Biochemist: The target is a helix-turn-helix domain-containing protein from Actinomycetes: MKTRGAERAQERAVLKAAYESGASIRALAAAHGHSYGYVHDALTETGTQLRGRGGPNNRNPVPPSQG

The starting antibody Fv, with chains H: and L: each numbered sequentially, is: VH: EVQLVQSGAEVKKPGSSVKVSCKASGGTFRNYDISWVRQAPGQGLEWMGVIFVLEGVTNYAQKFQGRVTITADESTSTAYMELSSLRSEDTAVYYCAREKPNSDEGSALLYWGQGTLVTVSS VL: NFMLTQPHSVSESPGKTVTISCTRSSGSIGKSDVQWYQQRPGSAPTTVIYDNNKRPSGVPDRFSGSIDSSSNSASLTISGLKTEDEADYYCQSTDLDTLHDVFGGGTKLTVL

The two are predicted to dock like this:
């Protein structure tokens, strides 16, 4: 049986994996029904390295961060 | 280079629908985030919504929620904007624009289509 | 959504410098990047500034952008004005609570 902490950690892992595979924070917020701030915080609080500002035409994946 | 080419001008009656196309070339289409922006005669720019092509997700301005549908077809590298229940106030030039990818702090509309005039008159 | 307020019009002589302001009504201007678009009569907009102060390729360096936290505004500055700079200019930012893009009302630049 998963606890609430485990369920929250699993959701954050999904957001992190999707972001690291190229998804934008805005897209994840829209897709999962969260605010931009919620997704941003989920990524930063799980140690995800944010892409920041990219150049034109580029949605680079980021390396998974070490916890 | 990224280019966005839109379908031609349309004349529509009130109550009908219009579907404007936006064909993209250059880059990898599934990585595009495509916004639609309109401009009524003599007026400013008005954001309508966006499609995040990779995720298949849309976000619409509240004013257009329920009347606008934005879609994308990866096989033809084409985005579409459909606006239903047209009124005379919907007469405008409709633009598609590509957002800069990976903009964590906002969206920049770096590349713009040429515009499509939609005239709604009885 | 917040509002972005621009002066309706500005004018200046060729060779001079003009600054166009863009003031955010609520929340900090620094919360989201500001873009600037140029629209010549009869033409589609083109991007002259993105991410507050960056220029796309092909945009001359006499176009610059800045942010002022104290006045809660962004500015587009055009130096060495040329007659071809006569256009409408729009600022744009994103409301991060709604994920919507917000445009300013536009500024008509006349080069006399």
């Amino acid at each position: 049986m998963k606890t609430r902490g485990a369920e929250r950690a699993q959701e954050r892992a999904v957001l992190k994996a999707a972001y690291e595979s190229g998804a934008s924070i805005r897209a994840l917020a829209a897709a999962h029904g969260h605010s931009y701030g919620y997704v941003h915080d989920a990524l930063t609080e799980t140690g995800t390295q944010l892409r920041g500002r990219g150049g034109p035409n580029n949605r680079n994946p980021v390396p998974p961060s070490q916890g | 280079e990224v280019q966005l080419v839109q379908s031609g001008a349309e004349v529509k009656k009130p109550g009908s629908s219009v579907k404007v196309s936006c064909k993209a070339s250059g880059g990898t289409f599934r990585n595009y985030d495509i916004s639609w922006v309109r401009q009524a005669p003599g007026q400013g720019l008005e954001w309508m919504g966006v499609i995040f092509v990779l995720e298949g997700v849309t976000n619409y301005a509240q004013k257009f929620q329920g009347r606008v549908t934005i879609t994308a077809d990866e096989s033809t590298s084409t985005a579409y904007m459909e606006l239903s229940s047209l009124r005379s106030e919907d007469t405008a030039v409709y633009y598609c624009a590509r957002e800069k990818p990976n903009s964590d702090e906002g969206s920049a509309l770096l590349y713009w289509g040429q515009g499509t005039l939609v005239t709604v008159s009885s | 959504n917040f509002m972005l307020t621009q002066p309706h019009s500005v004018s200046e002589s060729p060779g001079k410098t003009v600054t166009i302001s863009c003031t955010r009504s609520s929340g900090s201007i620094g919360k989201s990047d500001v873009q600037w678009y140029q629209q010549r009569p009869g033409s589609a907009p083109t991007t002259v500034i993105y991410d507050n102060n960056k220029r796309p390729s092909g945009v001359p360096d006499r176009f610059s952008g800045s942010i002022d936290s104290s006045s809660n505004s962004a500015s587009l500055t055009i130096s060495g004005l040329k007659t071809e700079d006569e256009a409408d200019y729009y600022c744009q930012s994103t409301d991060l609570d709604t994920l919507h893009d917000v445009f300013g009302g536009g500024t008509k630049l006349t080069v006399l």

Structural biologist: All structures and binding effects here are computed predictions rather than laboratory measurements.

Biochemist: Will H:V57F let the binder engage the target more strongly?

Structural biologist: No, less strongly, by prediction. H:V57 rests against the target's helical A30 and A31, whereas the variant has no reliable pose. The ring may be too bulky there.

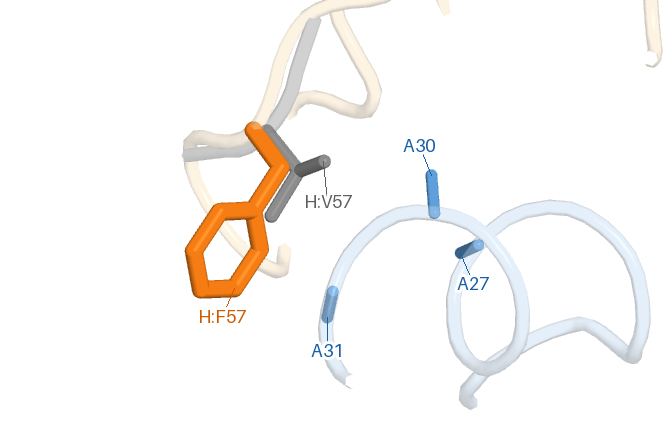
H:V57F near target A27, A30 and A31, with the old side chain gray, the new one orange and target residues blue. Dashes in these pictures mark polar contacts in a single prediction; the text counts only contacts that most of the models share.

Biochemist: True or false: the H:N31D variant and its parent, the best design so far, bind about equally?

Structural biologist: True, as modelled. Contact with target R59 disappears, while the binder shifts and H:Y111 meets target P64, perhaps compensating. The parent stays.

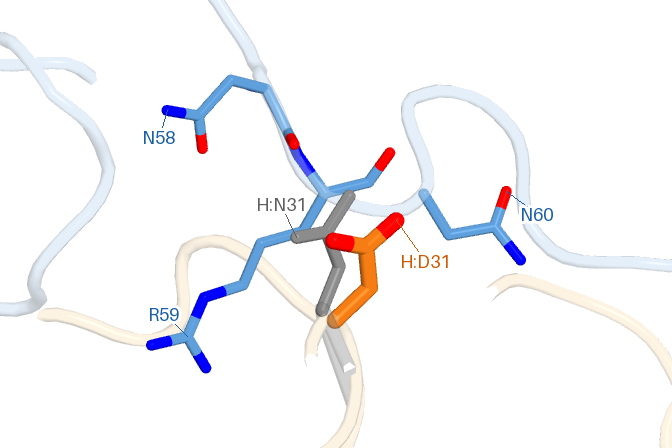
H:N31D with target N58, R59 and N60.

Biochemist: Would you keep or drop H:L54R?

Structural biologist: Keep it; predicted binding improves. Leucine lies against target R59, while arginine only grazes target S21. The gain may come from the altered pose, which brings H:E105 against target Y36. This becomes the parent.

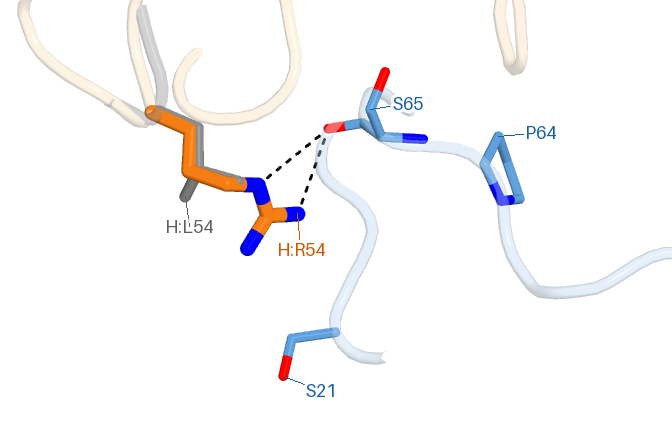
H:L54R with target S21, P64 and S65, the old binder overlaid on the new pose.

Biochemist: How do you rate H:P101L with H:S107R?

Structural biologist: Harmful, the prediction suggests. H:101 trades target P64 for N57, N58 and R59. H:S107 merely brushes target R26, but arginine puts a positive charge against it, and L:L99 loses its backbone hydrogen bond to R26. Repulsion is plausible, though neither replacement is isolated.

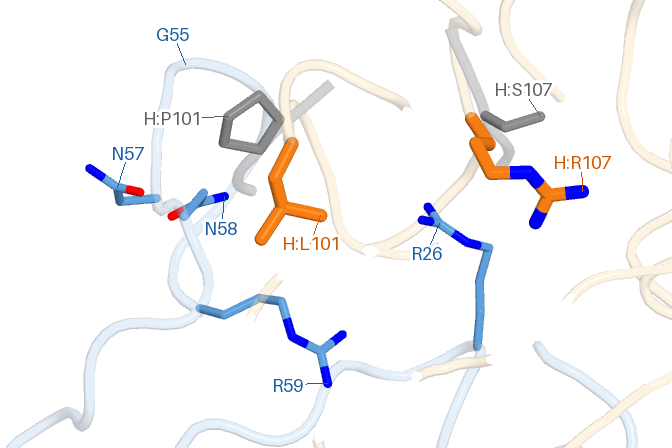
H:P101L and H:S107R with target R26 and N57 to R59, the old binder overlaid on the new pose.

Biochemist: Will H:V57L with H:P101T strengthen binding?

Structural biologist: No, it is predicted to be far weaker. In the parent, H:V57 touches target A30 and A31, and H:P101 touches target P64. The variant cannot be placed confidently, so contacts cannot tell us which replacement hurts.

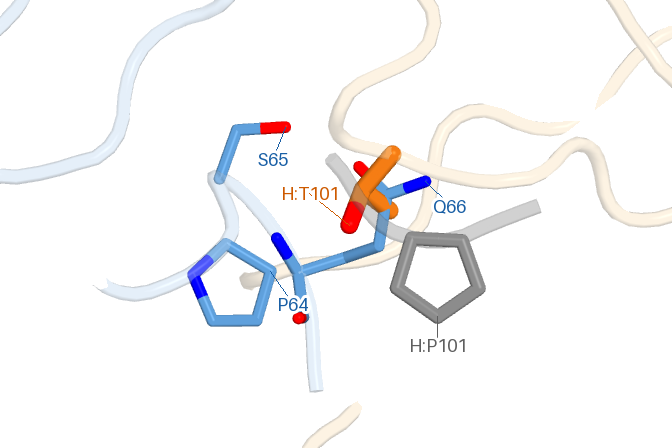
H:P101T with target P64, S65 and Q66, the variant overlaid on the parent's pose.

Biochemist: Suppose I claim H:E55F binds about as well as the parent.

Structural biologist: The prediction agrees. Glutamate touches target A27, while phenylalanine spreads across A23, A27, L28 and A31. But the pose moves, costing H:E105 its packing with target Y36 and L:D33 its packing with target R53. Gains and losses may cancel, and the parent stays.

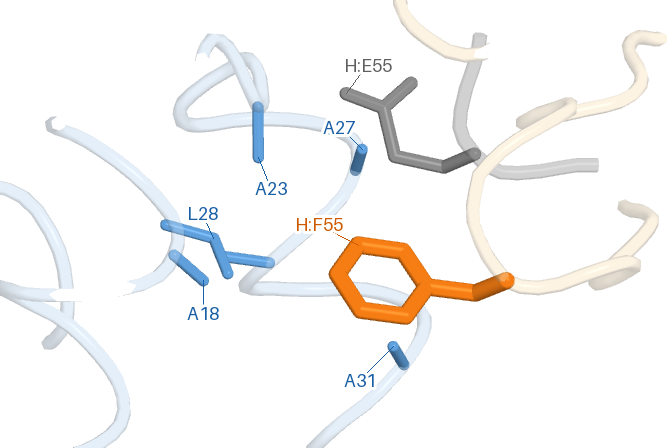
H:E55F with target A18, A23, A27, L28 and A31.

Biochemist: Keep or drop H:D33K?

Structural biologist: Drop it; computed binding suffers greatly. Aspartate has no stable target contact, and lysine only skims target S24 and R26. Yet the binder shifts, breaking salt bridges from L:D101 to target R26 and from H:E105 to target R53. Reversing a charge near R26 probably unsettles the interface.

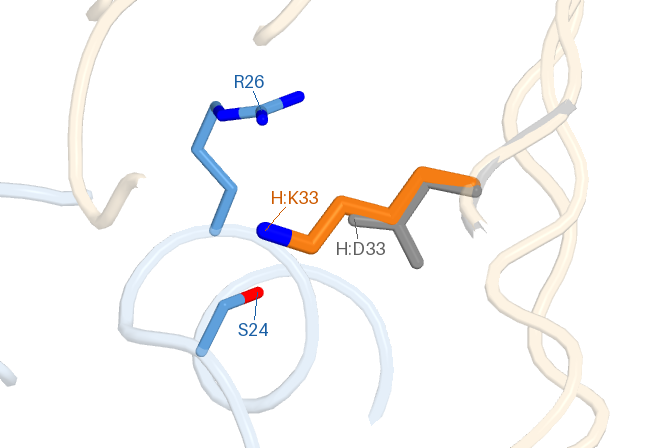
H:D33K with target S24 and R26, the old binder overlaid on the new pose.

Biochemist: Rate H:V50W together with L:D101W.

Structural biologist: Very harmful, by prediction, with no dependable pose. In the parent, H:V50 grazes target R26 and L:D101 forms a salt bridge with it. Two tryptophans remove that charge partner and may crowd the site, though their effects cannot be separated.

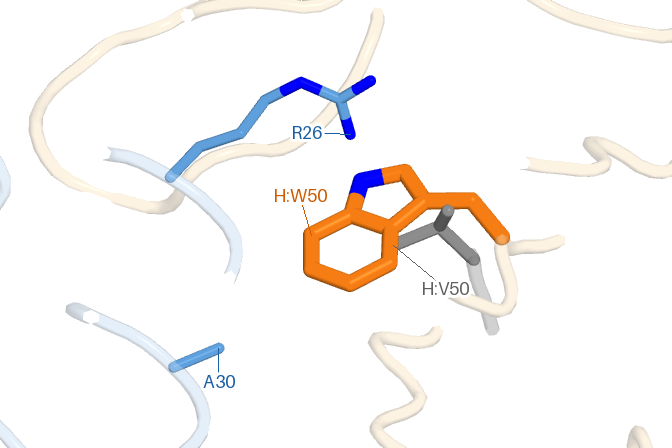
H:V50W with target R26 and A30.

Biochemist: Will H:S103T make the binder hold more tightly?

Structural biologist: No, less tightly, as modelled. Serine and threonine both make only marginal contact with target S24. The pose shifts, but the contacts don't explain the loss.

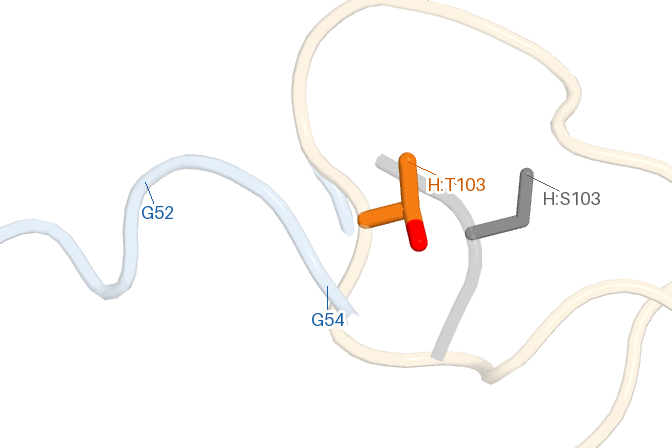
H:S103T with target G52 and G54.

Biochemist: True or false: H:S103G and the parent bind about equally?

Structural biologist: True, in the prediction. A faint contact moves from target S24 to R26. Hydrogen bonds form to the backbone of target I25 and Y36, perhaps offsetting lost packing and a lost salt bridge at target R51. Serine stays.

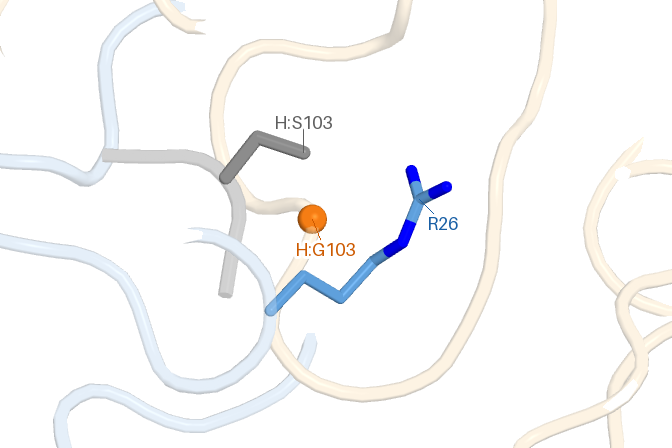
H:S103G with target R26.

Biochemist: Would you keep H:S107G with L:G30Y?

Structural biologist: Keep both; expected binding improves, making this the parent. H:107 still just brushes target R26. L:Y30 retains the backbone hydrogen bond to target R53 and adds packing against P61. As the pose adjusts, some packing is lost, but the backbones of H:N102 and H:S103 bond to target R51, and that of H:D104 to target I25. Glycine's flexibility might help this loop settle, but neither replacement can take sole credit.

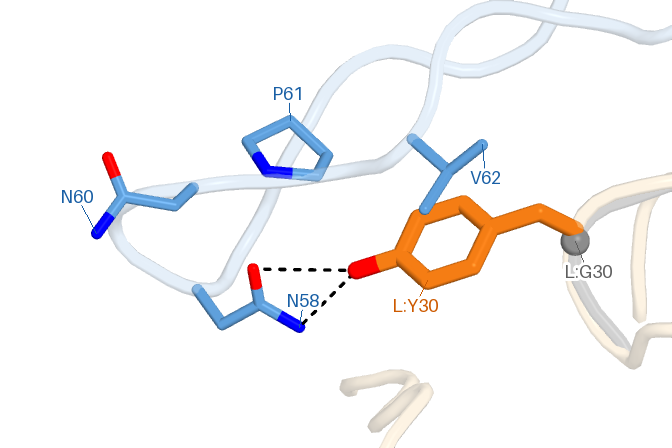
L:G30Y with target N58, N60, P61 and V62, the old binder overlaid on the new pose.

Biochemist: How does L:H100N rate?

Structural biologist: Most likely neutral, by prediction. Histidine and asparagine both scarcely reach target R26, so this side chain probably contributes little. The parent stays.

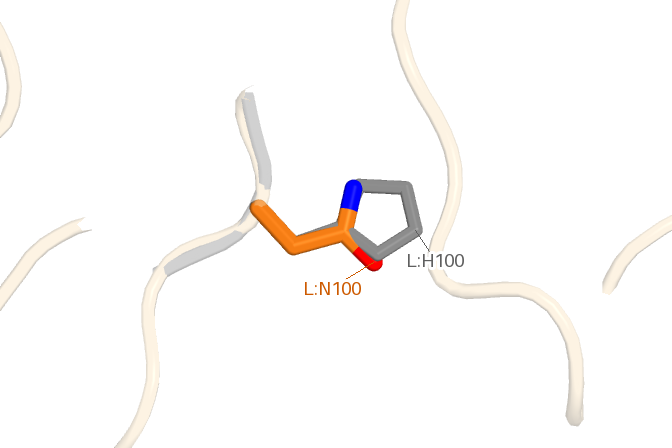
L:H100N, with no target residue close enough to draw.

Biochemist: Will H:V57E with L:Y30K engage the target more strongly?

Structural biologist: No, modelled binding weakens. H:E57 keeps target A31 but loses A30, and places a charge on a nonpolar patch. L:K30 loses both the bond to target R53 and the packing against P61. Either replacement could be responsible.

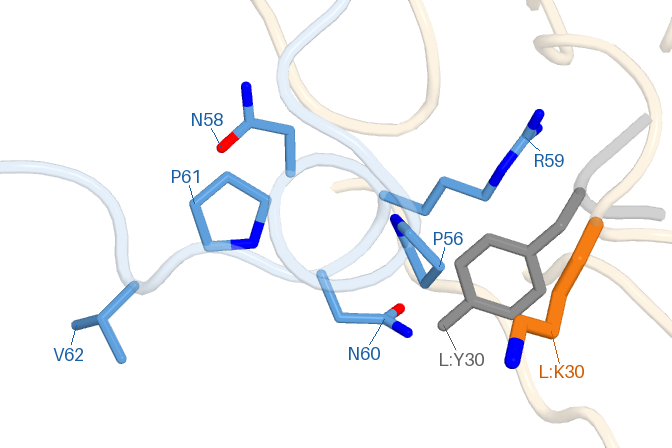
L:Y30K with target P56 and N58 to V62.

Biochemist: My claim is that H:G106R binds about as well as the parent. True?

Structural biologist: False; it is predicted to bind far worse. Glycine lightly touches target S24 and R26, whereas arginine presses its like charge against R26. The backbone bonds from H:N102 and H:S103 to target R51 also vanish, suggesting that bulk and repulsion displace the loop.

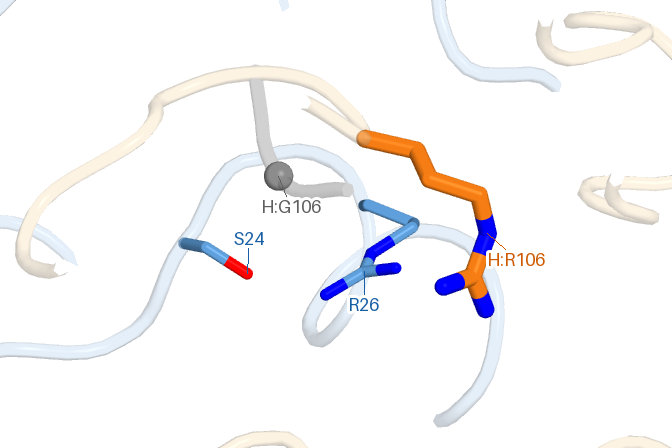
H:G106R with target S24 and R26.

Biochemist: Keep or drop H:E55F on the current parent?

Structural biologist: Keep it as the new parent; predicted binding improves. Glutamate here touches only target A31, while phenylalanine covers A23, A27, L28 and A31, a nonpolar surface suited to a ring. This time the pose holds and nothing is lost elsewhere, which may explain why the same replacement now helps.

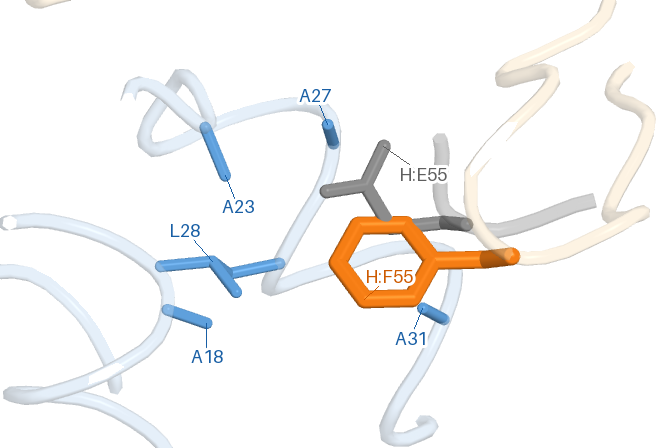
H:E55F with target A18, A23, A27, L28 and A31.

Biochemist: Rate L:Y30K with L:D101R.

Structural biologist: Harmful, as computed. L:K30 keeps the backbone bond to target R53, but L:R101 turns a salt bridge with target R26 into a meeting of like charges. The backbone bond between H:E105 and R26 also goes. Charge reversal is a plausible cause, though it isn't isolated.

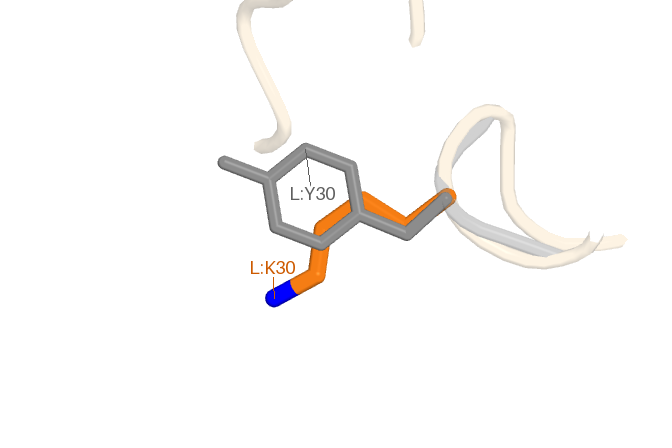
L:Y30K, the old binder overlaid on the new pose, with no target residue close enough to draw.

Biochemist: Will H:D104E strengthen binding?

Structural biologist: No, predicted strength is about the same. Both residues pair with the backbone of target I25. Glutamate adds packing against target Y19, I25 and L50 and bonds to G52, but gives up the hydrogen bond to Y19, while L:N52 loses its bond to target G54. The trade looks even, so aspartate stays.

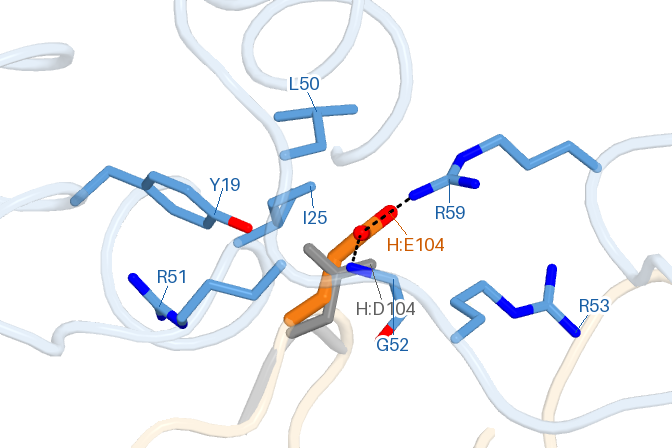
H:D104E with target Y19, I25 and L50 to R53.

Biochemist: Which design comes out best overall?

Structural biologist: The one carrying H:L54R, H:E55F, H:S107G and L:G30Y, which has a confident modelled interface and is predicted to bind far better than the start: VH: EVQLVQSGAEVKKPGSSVKVSCKASGGTFRNYDISWVRQAPGQGLEWMGVIFVRFGVTNYAQKFQGRVTITADESTSTAYMELSSLRSEDTAVYYCAREKPNSDEGGALLYWGQGTLVTVSS VL: NFMLTQPHSVSESPGKTVTISCTRSSGSIYKSDVQWYQQRPGSAPTTVIYDNNKRPSGVPDRFSGSIDSSSNSASLTISGLKTEDEADYYCQSTDLDTLHDVFGGGTKLTVL

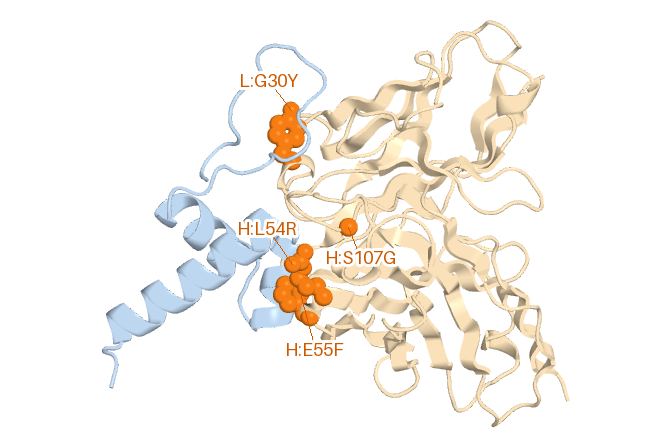
The final complex, with the target pale blue, the binder pale orange and side chains that differ from the start as orange spheres.

Biochemist: What does this target want from a binder?

Structural biologist: The predictions favor acidic partners for its arginines: H:E99 and L:D101 for target R26, and H:E105 and L:D33 for target R53. They favor nonpolar cover for the target helix around A27 to A31, from aromatic H:F52 and H:F55, compact H:V57 and aliphatic L:L99, with L:L96 against target Y36.

They also favor a close-fitting heavy-chain loop, where H:102 to H:105 make backbone hydrogen bonds to target I25, R26 and R51. Serine or glycine suits H:103, either acidic residue suits H:104, and the best design has glycines at H:106 and H:107. In that design, H:R54 bonds to the backbone of target S21, and the light chain, including L:Y30, holds the target loop from R53 to P56.

They disfavor new positive charge near target R26 and threonine at H:103, and every variant with a larger or charged residue at H:57 fares worse. Added packing appears most useful when the surrounding contacts survive.